# Reshaping an antibody against the copper chaperone CopZ

Our target is the copper chaperone CopZ: MTKQKIKIDGMSCGHCVGKIEKAVNELEGVEKIKVKLKEAEAKIKFDETKIPLDKVMEVITELGYEASSI

Our starting binder is an antibody Fv: VH: EVQLVESGGGLVKPGGSLRLSCAASGFDFSELTMHWVRQTPEKRLEWVATIVPGGGRTYFPDSVKGRFTISRDNAKNSLYLQMNSLRAEDTAVYYCARNGYDEEKGDDLDMDVWGQGTTVTVSS VL: DIVMTQTPLSLSVTPGQPASISCKSSQRLKIPGIEPDVNWYLQKPGQSPQLLIYYISNRVSGVPDRFSGSGSGTDFTLKISRVEAEDVGVYYCMQLLGSQYTFGGGTKVEIK

Computed backbone of the complex, before any changes:
């Protein structure tokens, strides 16, 4: 299990947080994501043998946000 | 009661600058995302700026990016729009709007309360 | 860039009759089970816009139940089951994608 912090830009509301968390938590290999609106950050716990971080960030980008590694 | 009151509109020549203000009352201004939205003479609504609580993050459409700046002073319950390099197509009524919260349903609301607007005319 | 195409441009409605307004987005979200944030606003004559419907189908508290929203993918609809004189004005849809807010062109509703 890998723990990673990422930056997420473009969030302006609490519903944005809920959409990201729903989409990412449904990915196989992701155990949990917690998004912090004010900090524009998220912490992800995932199995890197099942899903690369780049795939998680692609899902966030498909929702219209900008994701990057810290 | 929740109120948003815009001011600072007027007549300005192309290439000029103007600063709009929005006075907020009746809610915790410092905790809410705020926006500027304009209504053109053709009655189209166009979003022009967003600022999050704390003021550290701002967002703009491409049409105004680099020309407009949004800021807030939470101690004064005030929102500002600095408009530079104005063009004729920036002629509009400018509204400030807040994000709110529906307590009964527990939901965030985008642009649930709007001010009355202030008119900006950009003309030679 | 997202375009929200709103139809019709205007409606003239007999009081008590239904009205339906369509809003079509130029983009679809490609994540199953996730719909875009789509709101509906009414601007009554001489007033600022007011929020009626958020997240496609939720009425703001105090909005009459004759207003309903629906849709998915790229197609969204606002319905008024029985139009009243106080419903006159211009209706706008709006979509939030990422940080970007996009309004439809508006639909003017009049009583005939």
């Amino acid at each position: 299990m890998t723990k990673q912090k990422i930056k997420i830009d473009g969030m302006s509301c609490g519903h944005c947080v809920g959409k990201i968390e729903k989409a990412v938590n449904e990915l196989e290999g992701v155990e949990k994501i917690k998004v912090k609106l004010k900090e524009a950050e998220a912490k992800i716990k995932f199995d890197e043998t099942k899903i690369p971080l780049d795939k998680v960030m692609e899902v966030i980008t498909e929702l219209g946000y900008e994701a990057s590694s810290i | 009661e929740v109120q948003l009151v815009e001011s600072g509109g007027g007549l300005v020549k192309p290439g000029g600058s103007l600063r709009l203000s929005c006075a907020a009352s009746g809610f915790d201004f410092s905790e809410l995302t705020m926006h500027w939205v304009r209504q053109t003479p053709e009655k189209r609504l166009e979003w022009v700026a967003t600022i999050v609580p704390g003021g550290g993050r701002t967002y703009f459409p491409d049409s105004v990016k680099g020309r407009f700046t949004i800021s807030r002073d939470n101690a004064k319950n005030s929102l500002y729009l600095q408009m530079n390099s104005l063009r004729a197509e920036d002629t509009a009524v400018y509204y400030c709007a807040r994000n709110g919260y529906d307590e009964e349903k527990g939901d965030d609301l985008d642009m649930d309360v709007w001010g009355q607007g202030t008119t900006v005319t950009v003309s030679s | 860039d997202i375009v929200m195409t709103q139809t019709p441009l205007s409606l003239s409605v007999t009081p008590g009759q239904p009205a339906s307004i369509s809003c079509k987005s130029s983009q679809r979200l490609k994540i199953p089970g996730i719909e875009p944030d789509v709101n509906w606003y009414l601007q009554k004559p001489g007033q600022s816009p007011q929020l009626l419907i958020y997240y496609i189908s939720n009425r703001v508290s105090g909005v009459p139940d004759r207003f309903s929203g629906s849709g998915s993918g790229t197609d969204f609809t606002l319905k008024i089951s029985r139009v009243e004189a106080e419903d006159v004005g211009v209706y706008y849809c709006m979509q939030l994608l990422g940080s970007q807010y996009t309004f439809g062109g508006g639909t003017k509703v009049e009583i005939k």

The site runs from Asp9 through a loop carrying Gly10, Ser12 and Cys13, into a helix bearing His15, Lys19, Lys22 and Ala23. It also takes in Leu37 to Ala40 and a patch around Val59, Glu62 and Leu63.

The prefixes H: and L: mark the antibody's heavy and light chains, each numbered sequentially, and unprefixed residues belong to CopZ. Every structure and outcome here is a prediction, with no measured affinity behind it. We compare each mutant with the baseline it is made from, the best design so far.

## 1. L:I34L and L:D37G

We begin with L:I34L and L:D37G, and the mutant ranks far worse. In the baseline, L:Ile34 of CDR-L1 rests against Lys19, Lys22 and Ala23, while L:Asp37 hydrogen-bonds to His15 and pairs its charge with Lys19. The mutant cannot be placed reliably on CopZ, so we have no new contacts to read and cannot divide the blame.

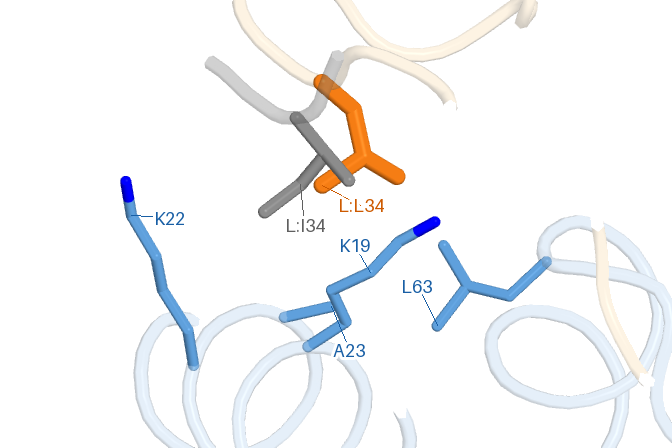
L:I34L, overlaid on the baseline pose near Lys19, Lys22, Ala23 and Leu63, with the old side chain gray, the new one orange and the target blue. These views use one predicted model apiece and draw its polar contacts as dashes; the discussion ignores those that don't recur across predictions.

## 2. L:P32Y and L:S99H

Combining L:P32Y with L:S99H ranks worse. Proline only grazes Glu26, whereas tyrosine reaches Val59 and hydrogen-bonds to Glu62. In CDR-L3, histidine keeps serine's contact with Gly10. But L:Ile31 loses Val59 and L:Gly33 loses its bond to Lys22, so the new ring may be displacing its neighbors.

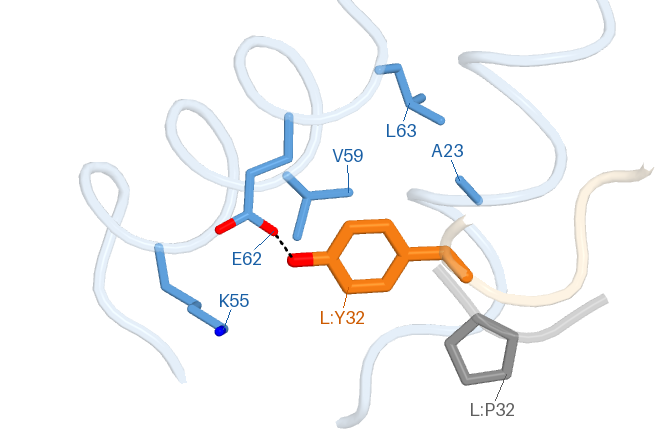
L:P32Y with Val59, Glu62 and Leu63.

## 3. H:L32N and L:G33N

With H:L32N and L:G33N, the design ranks better and becomes our baseline. Heavy position 32 has no lasting contact with CopZ before or after, and L:Asn33 bonds to Lys22 through its backbone just as glycine does. The contacts leave this gain unexplained.

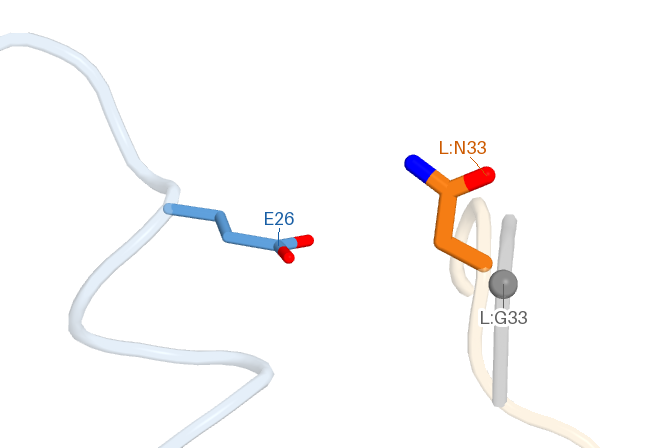
L:G33N beside Glu26.

## 4. L:I34L

Now L:I34L comes alone, and it ranks far worse. Leucine touches Leu63 instead of Lys19, Lys22 and Ala23, and L:Asn33 loses its backbone bond to Lys22. These side chains are isomers, so shape is the likely issue: isoleucine branches nearer the backbone, which seems to suit this helix surface.

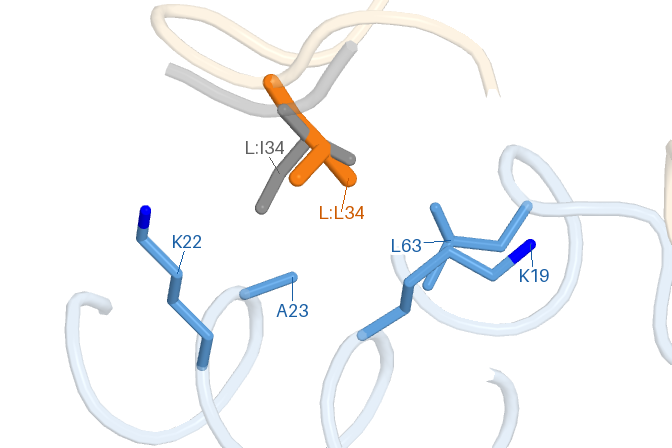
L:I34L among Lys19, Lys22, Ala23 and Leu63.

## 5. L:R28M and L:Y101L

The pair L:R28M and L:Y101L ranks worse. Methionine gives up a faint contact with Glu62, and leucine, having no hydroxyl, cannot replace the hydrogen bond from L:Tyr101 to Ser12. That loss is a plausible cause, and new bonds from H:Asp108 to the target backbone do not rescue the mutant.

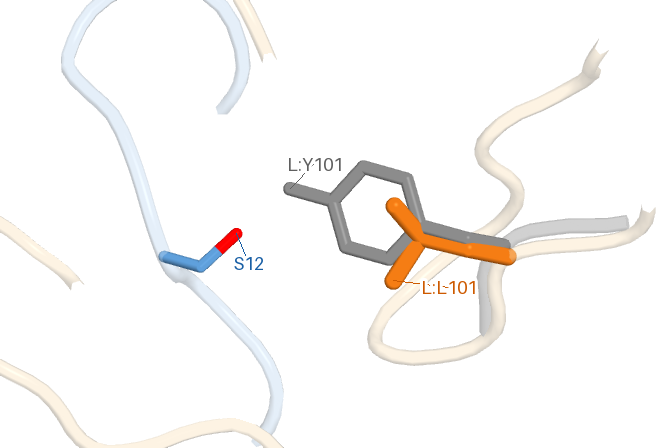
L:Y101L next to Ser12.

## 6. H:T33I

In CDR-H1, H:T33I ranks worse. Threonine hydrogen-bonds to the backbone of Ser12, while isoleucine simply leans on Ser12 and Cys13. L:Tyr101 also loses its bond to Ser12. Nonpolar bulk appears to be a poor trade for hydrogen bonding at this loop.

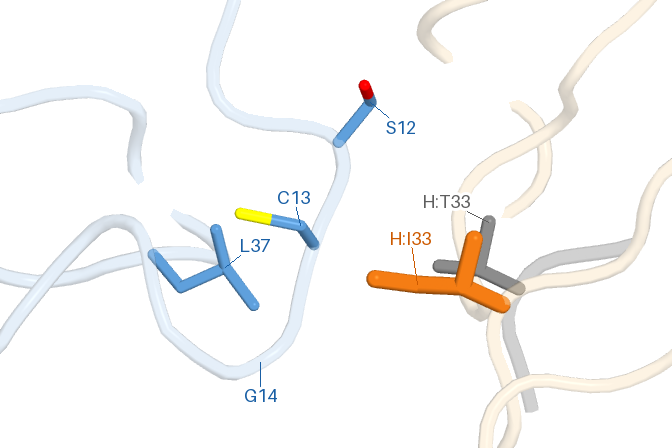
H:T33I with Ser12, Cys13, Gly14 and Leu37.

## 7. L:K30N and L:I31T

Together, L:K30N and L:I31T rank far worse. L:Lys30 lies against Glu62 and bonds to it through the backbone, but asparagine makes no stable contact. L:Ile31 spans Val59, Glu62 and Leu63, while the smaller, more polar threonine keeps only Leu63. Either mutation could account for the fall.

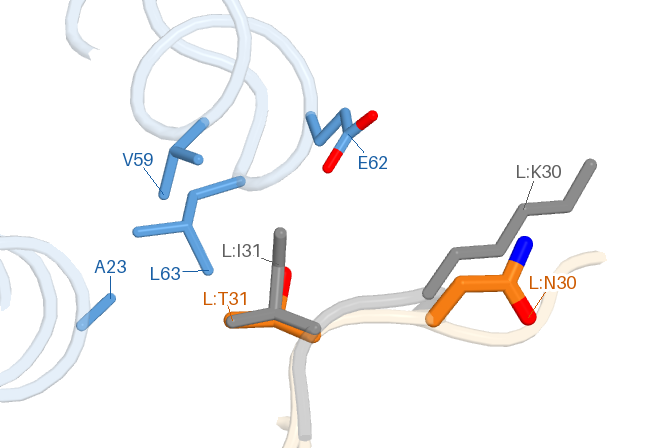
L:K30N and L:I31T facing Val59, Glu62 and Leu63.

## 8. H:G55I

H:G55I, in CDR-H2, ranks better, and we carry it forward. Neither glycine nor isoleucine holds a contact here, but the interface shifts. H:Val52 meets Ser12, H:Pro53 meets Lys38 and H:Asp107 bonds to His15, while L:Asp37 gives up its polar links to His15 and Lys19. The benefit is probably indirect, perhaps from restricting a flexible loop.

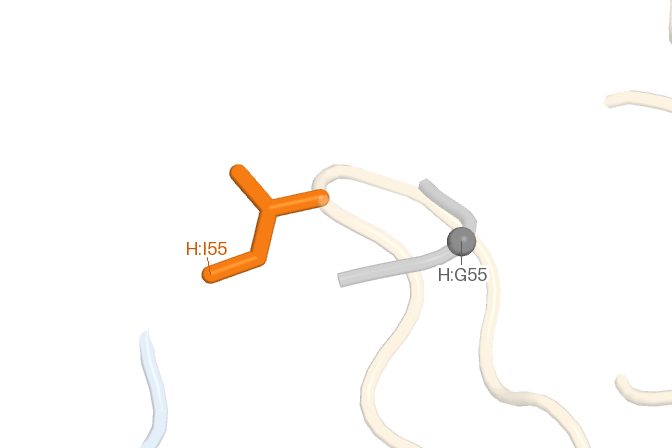
H:G55I, with the previous binder overlaid on the new pose and no target residue near enough to draw.

## 9. H:Y59D and H:D108N

The mutant carrying H:Y59D and H:D108N ranks far worse. In the baseline, H:Tyr59 covers Asp9 and Gly10 and hydrogen-bonds to both, while H:Asp108 of CDR-H3 touches Gly14 and bonds to His15 through its backbone. No trustworthy pose emerges for the mutant. An aspartate near Asp9 could be repelled, but that is chemical inference only.

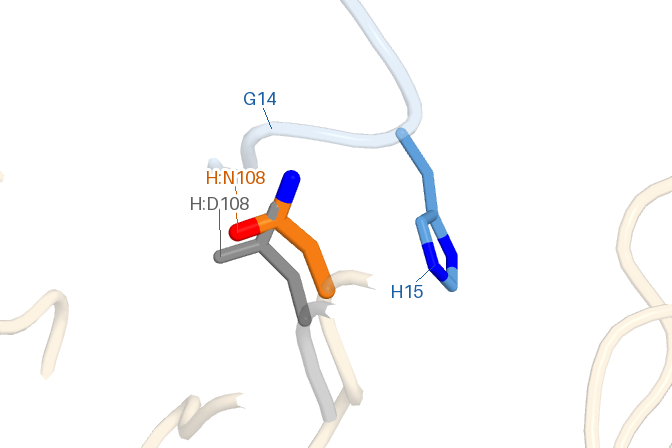
H:D108N near Gly14 and His15.

## 10. L:L96W and L:G98E

In CDR-L3, L:L96W with L:G98E ranks worse. Both original residues only skim the target, as does the new glutamate. Tryptophan bonds to Ser12 and presses against Cys13, Cys16 and Tyr65. Yet the heavy chain rearranges, gaining some contacts while H:Thr33 loses its bond to Ser12 and H:Pro53 leaves Lys38. The large ring may win its place at their expense.

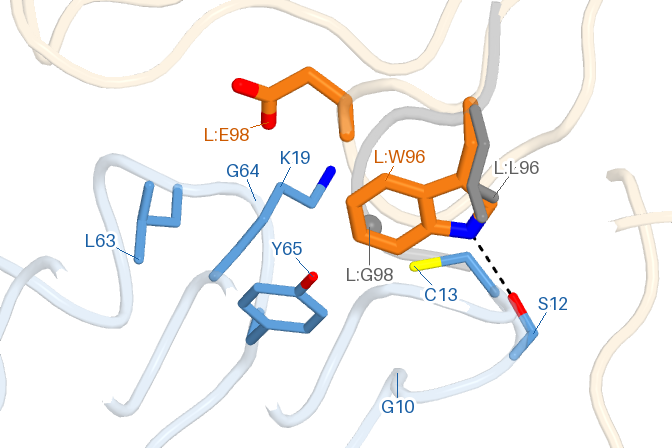
L:L96W and L:G98E with Ser12, Cys13, Gly64 and Tyr65.

## 11. H:R57N and L:L97M

H:R57N plus L:L97M ranks better, giving us a new baseline. Arginine touches Ala40 and bonds to the backbones of Met11 and Leu37, whereas the shorter asparagine bonds to Asp9. H:Ile55 now contacts Glu39 and forms a backbone-to-backbone hydrogen bond with Lys38. Light position 97 stays marginal, so a closer fit of CDR-H2 is a reasonable reading, though neither mutation is tested alone.

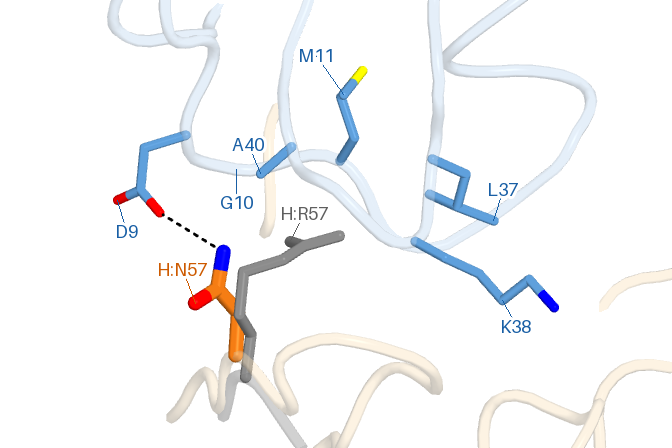
H:R57N amid Asp9, Met11, Leu37, Lys38 and Ala40.

## 12. H:G54V and H:Y59R

With H:G54V and H:Y59R, the design ranks far worse. Valine makes fuller contact with Lys38 than glycine does, but H:Pro53 and H:Ile55 lose their hold on that residue. Arginine abandons tyrosine's partners, Asp9 and Gly10, for a salt bridge with Glu66. A positive charge placed near Asp9 need not pair with it.

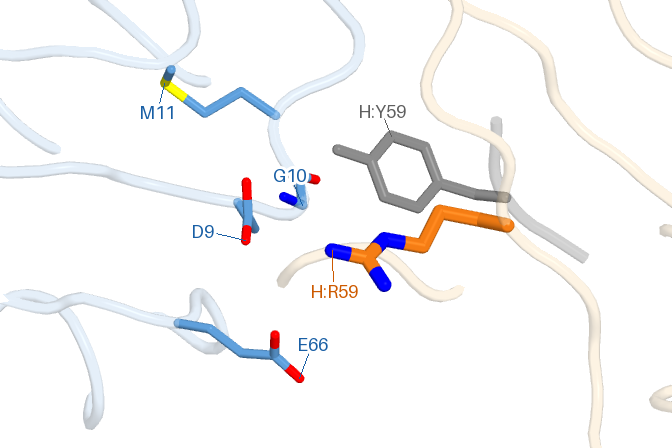
H:Y59R with Asp9, Gly10, Met11 and Glu66.

## 13. L:L96V and L:Y101Q

Pairing L:L96V with L:Y101Q ranks worse. Valine, like leucine, only brushes the target. Glutamine is polar, yet it fails to reproduce tyrosine's hydrogen bond to Ser12, perhaps because it is shorter and more flexible. H:Asp110 also comes away from Cys13.

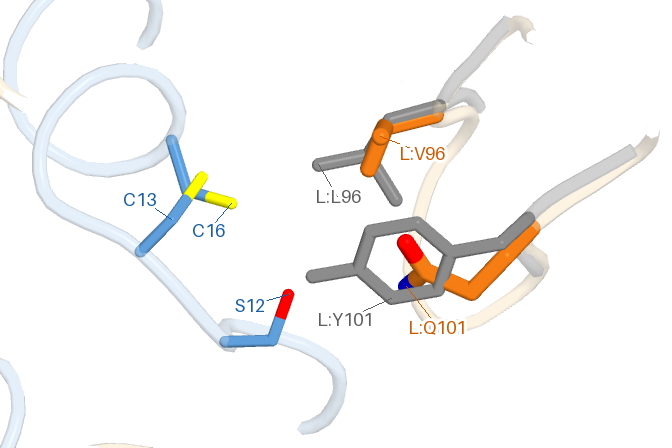
L:L96V and L:Y101Q near Ser12, Cys13 and Cys16.

## 14. H:Y59F and L:Y101L

H:Y59F and L:Y101L together rank far worse. Phenylalanine still sits on Gly10, but the hydrogen bonds to Asp9 and the Gly10 backbone are gone. Leucine again loses Ser12. This suggests that the tyrosine hydroxyls matter, although we cannot separate their contributions.

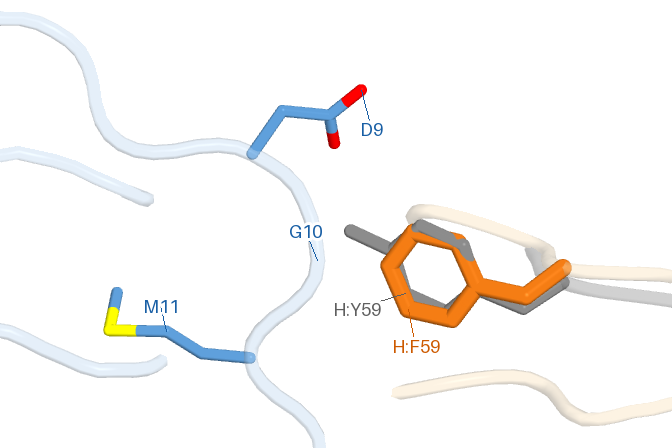
H:Y59F beside Asp9, Gly10 and Met11.

## 15. H:V52T and H:P53V

The neighboring mutations H:V52T and H:P53V rank far worse. Threonine keeps Ser12 but loses the hydrophobic Leu37, while the new valine touches Lys38 as proline does. Further along, H:Ile55 leaves Glu39 and H:Asn57 loses its bond to Asp9. Added polarity or the loss of proline's rigidity may unsettle CDR-H2.

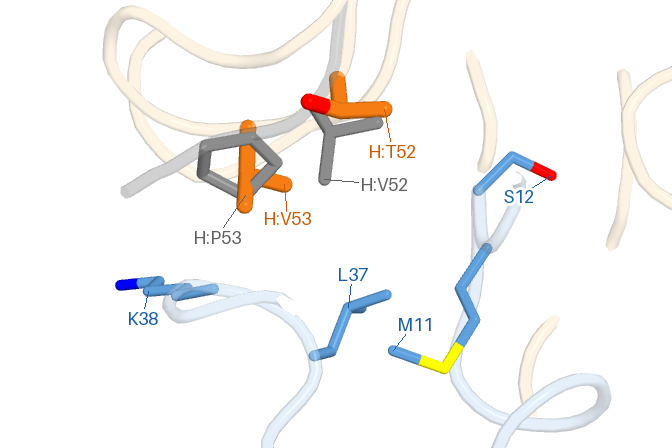
H:V52T and H:P53V with Met11, Ser12, Leu37 and Lys38.

## 16. H:I55W and L:I34D

When H:I55W accompanies L:I34D, the mutant ranks far worse. Tryptophan preserves isoleucine's contacts with Lys38 and Glu39. Aspartate, however, retains only Leu63, losing Lys19, Lys22 and Ala23. That makes L:I34D the likelier cause: despite its lysines, this surface seems to prefer a well-shaped hydrocarbon to an opposite charge.

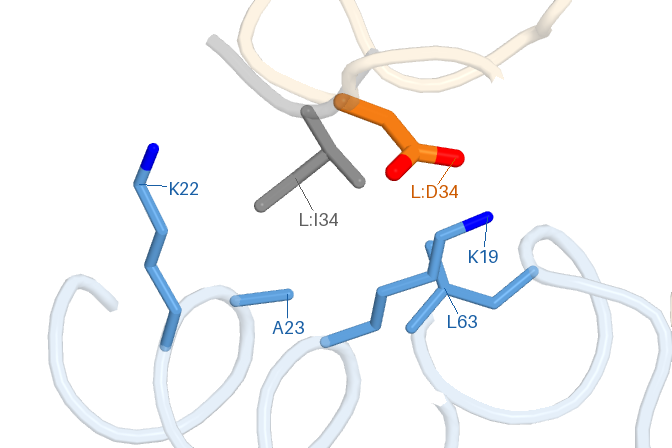
L:I34D among Lys19, Lys22, Ala23 and Leu63.

## 17. H:T33V

On its own, H:T33V ranks worse. Valine is almost the shape of threonine, with a methyl replacing the hydroxyl. It stays against Ser12 but loses the hydrogen bond to its backbone. Isoleucine loses the same bond, so both results point to the hydroxyl.

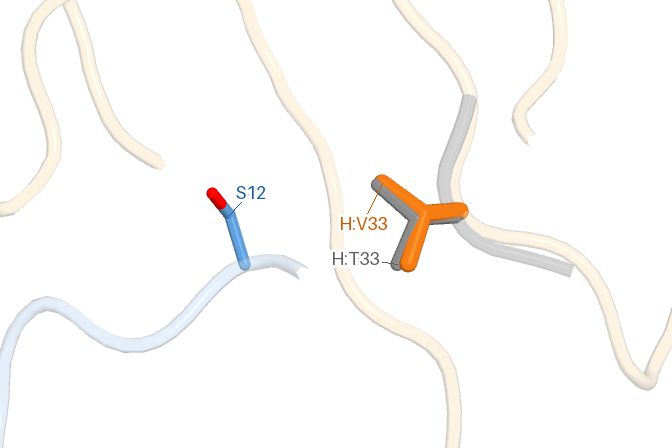
H:T33V next to Ser12.

## What CopZ wants from a binder

The best design overall is mutant 11: VH: EVQLVESGGGLVKPGGSLRLSCAASGFDFSENTMHWVRQTPEKRLEWVATIVPGIGNTYFPDSVKGRFTISRDNAKNSLYLQMNSLRAEDTAVYYCARNGYDEEKGDDLDMDVWGQGTTVTVSS VL: DIVMTQTPLSLSVTPGQPASISCKSSQRLKIPNIEPDVNWYLQKPGQSPQLLIYYISNRVSGVPDRFSGSGSGTDFTLKISRVEAEDVGVYYCMQLMGSQYTFGGGTKVEIK

It carries H:L32N, H:G55I, H:R57N, L:G33N and L:L97M. It ranks far better than the start, and its interface is confidently predicted.

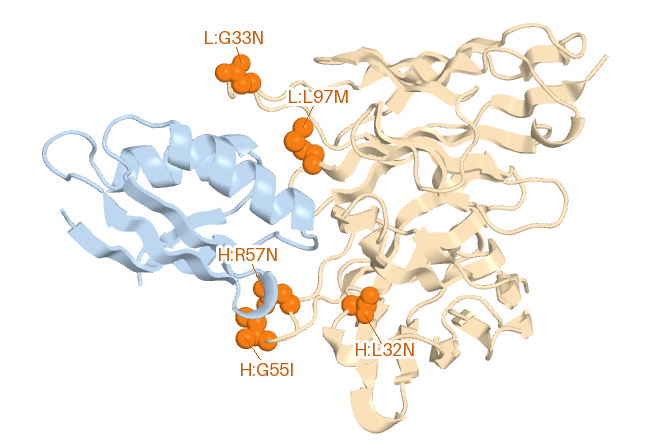
The final complex, with CopZ pale blue, the antibody pale orange and the side chains that differ from the start as orange spheres.

Along Asp9 to Ser12, the predictions favor well-placed hydroxyls: H:Thr33 for the Ser12 backbone, H:Tyr59 for Asp9 and Gly10, and L:Tyr101 for Ser12. The evidence is cleanest for threonine, since the tyrosines change only in double mutants.

On the helices, they favor branched hydrophobic side chains, with L:Ile31 against Val59, Glu62 and Leu63, and L:Ile34 against Lys19, Lys22 and Ala23, where even leucine falls short. In CDR-H2, the preferred arrangement sets H:Val52, H:Pro53 and H:Ile55 along Leu37 to Glu39, with H:Asn57 bonding to Asp9. The salt bridge from L:Asp37 to Lys19 appears dispensable.

The predictions argue against removing those hydroxyls, swapping a fitted side chain for a charge, or adding an aromatic ring that displaces established contacts. They favor keeping these anchors and varying the loop positions around them.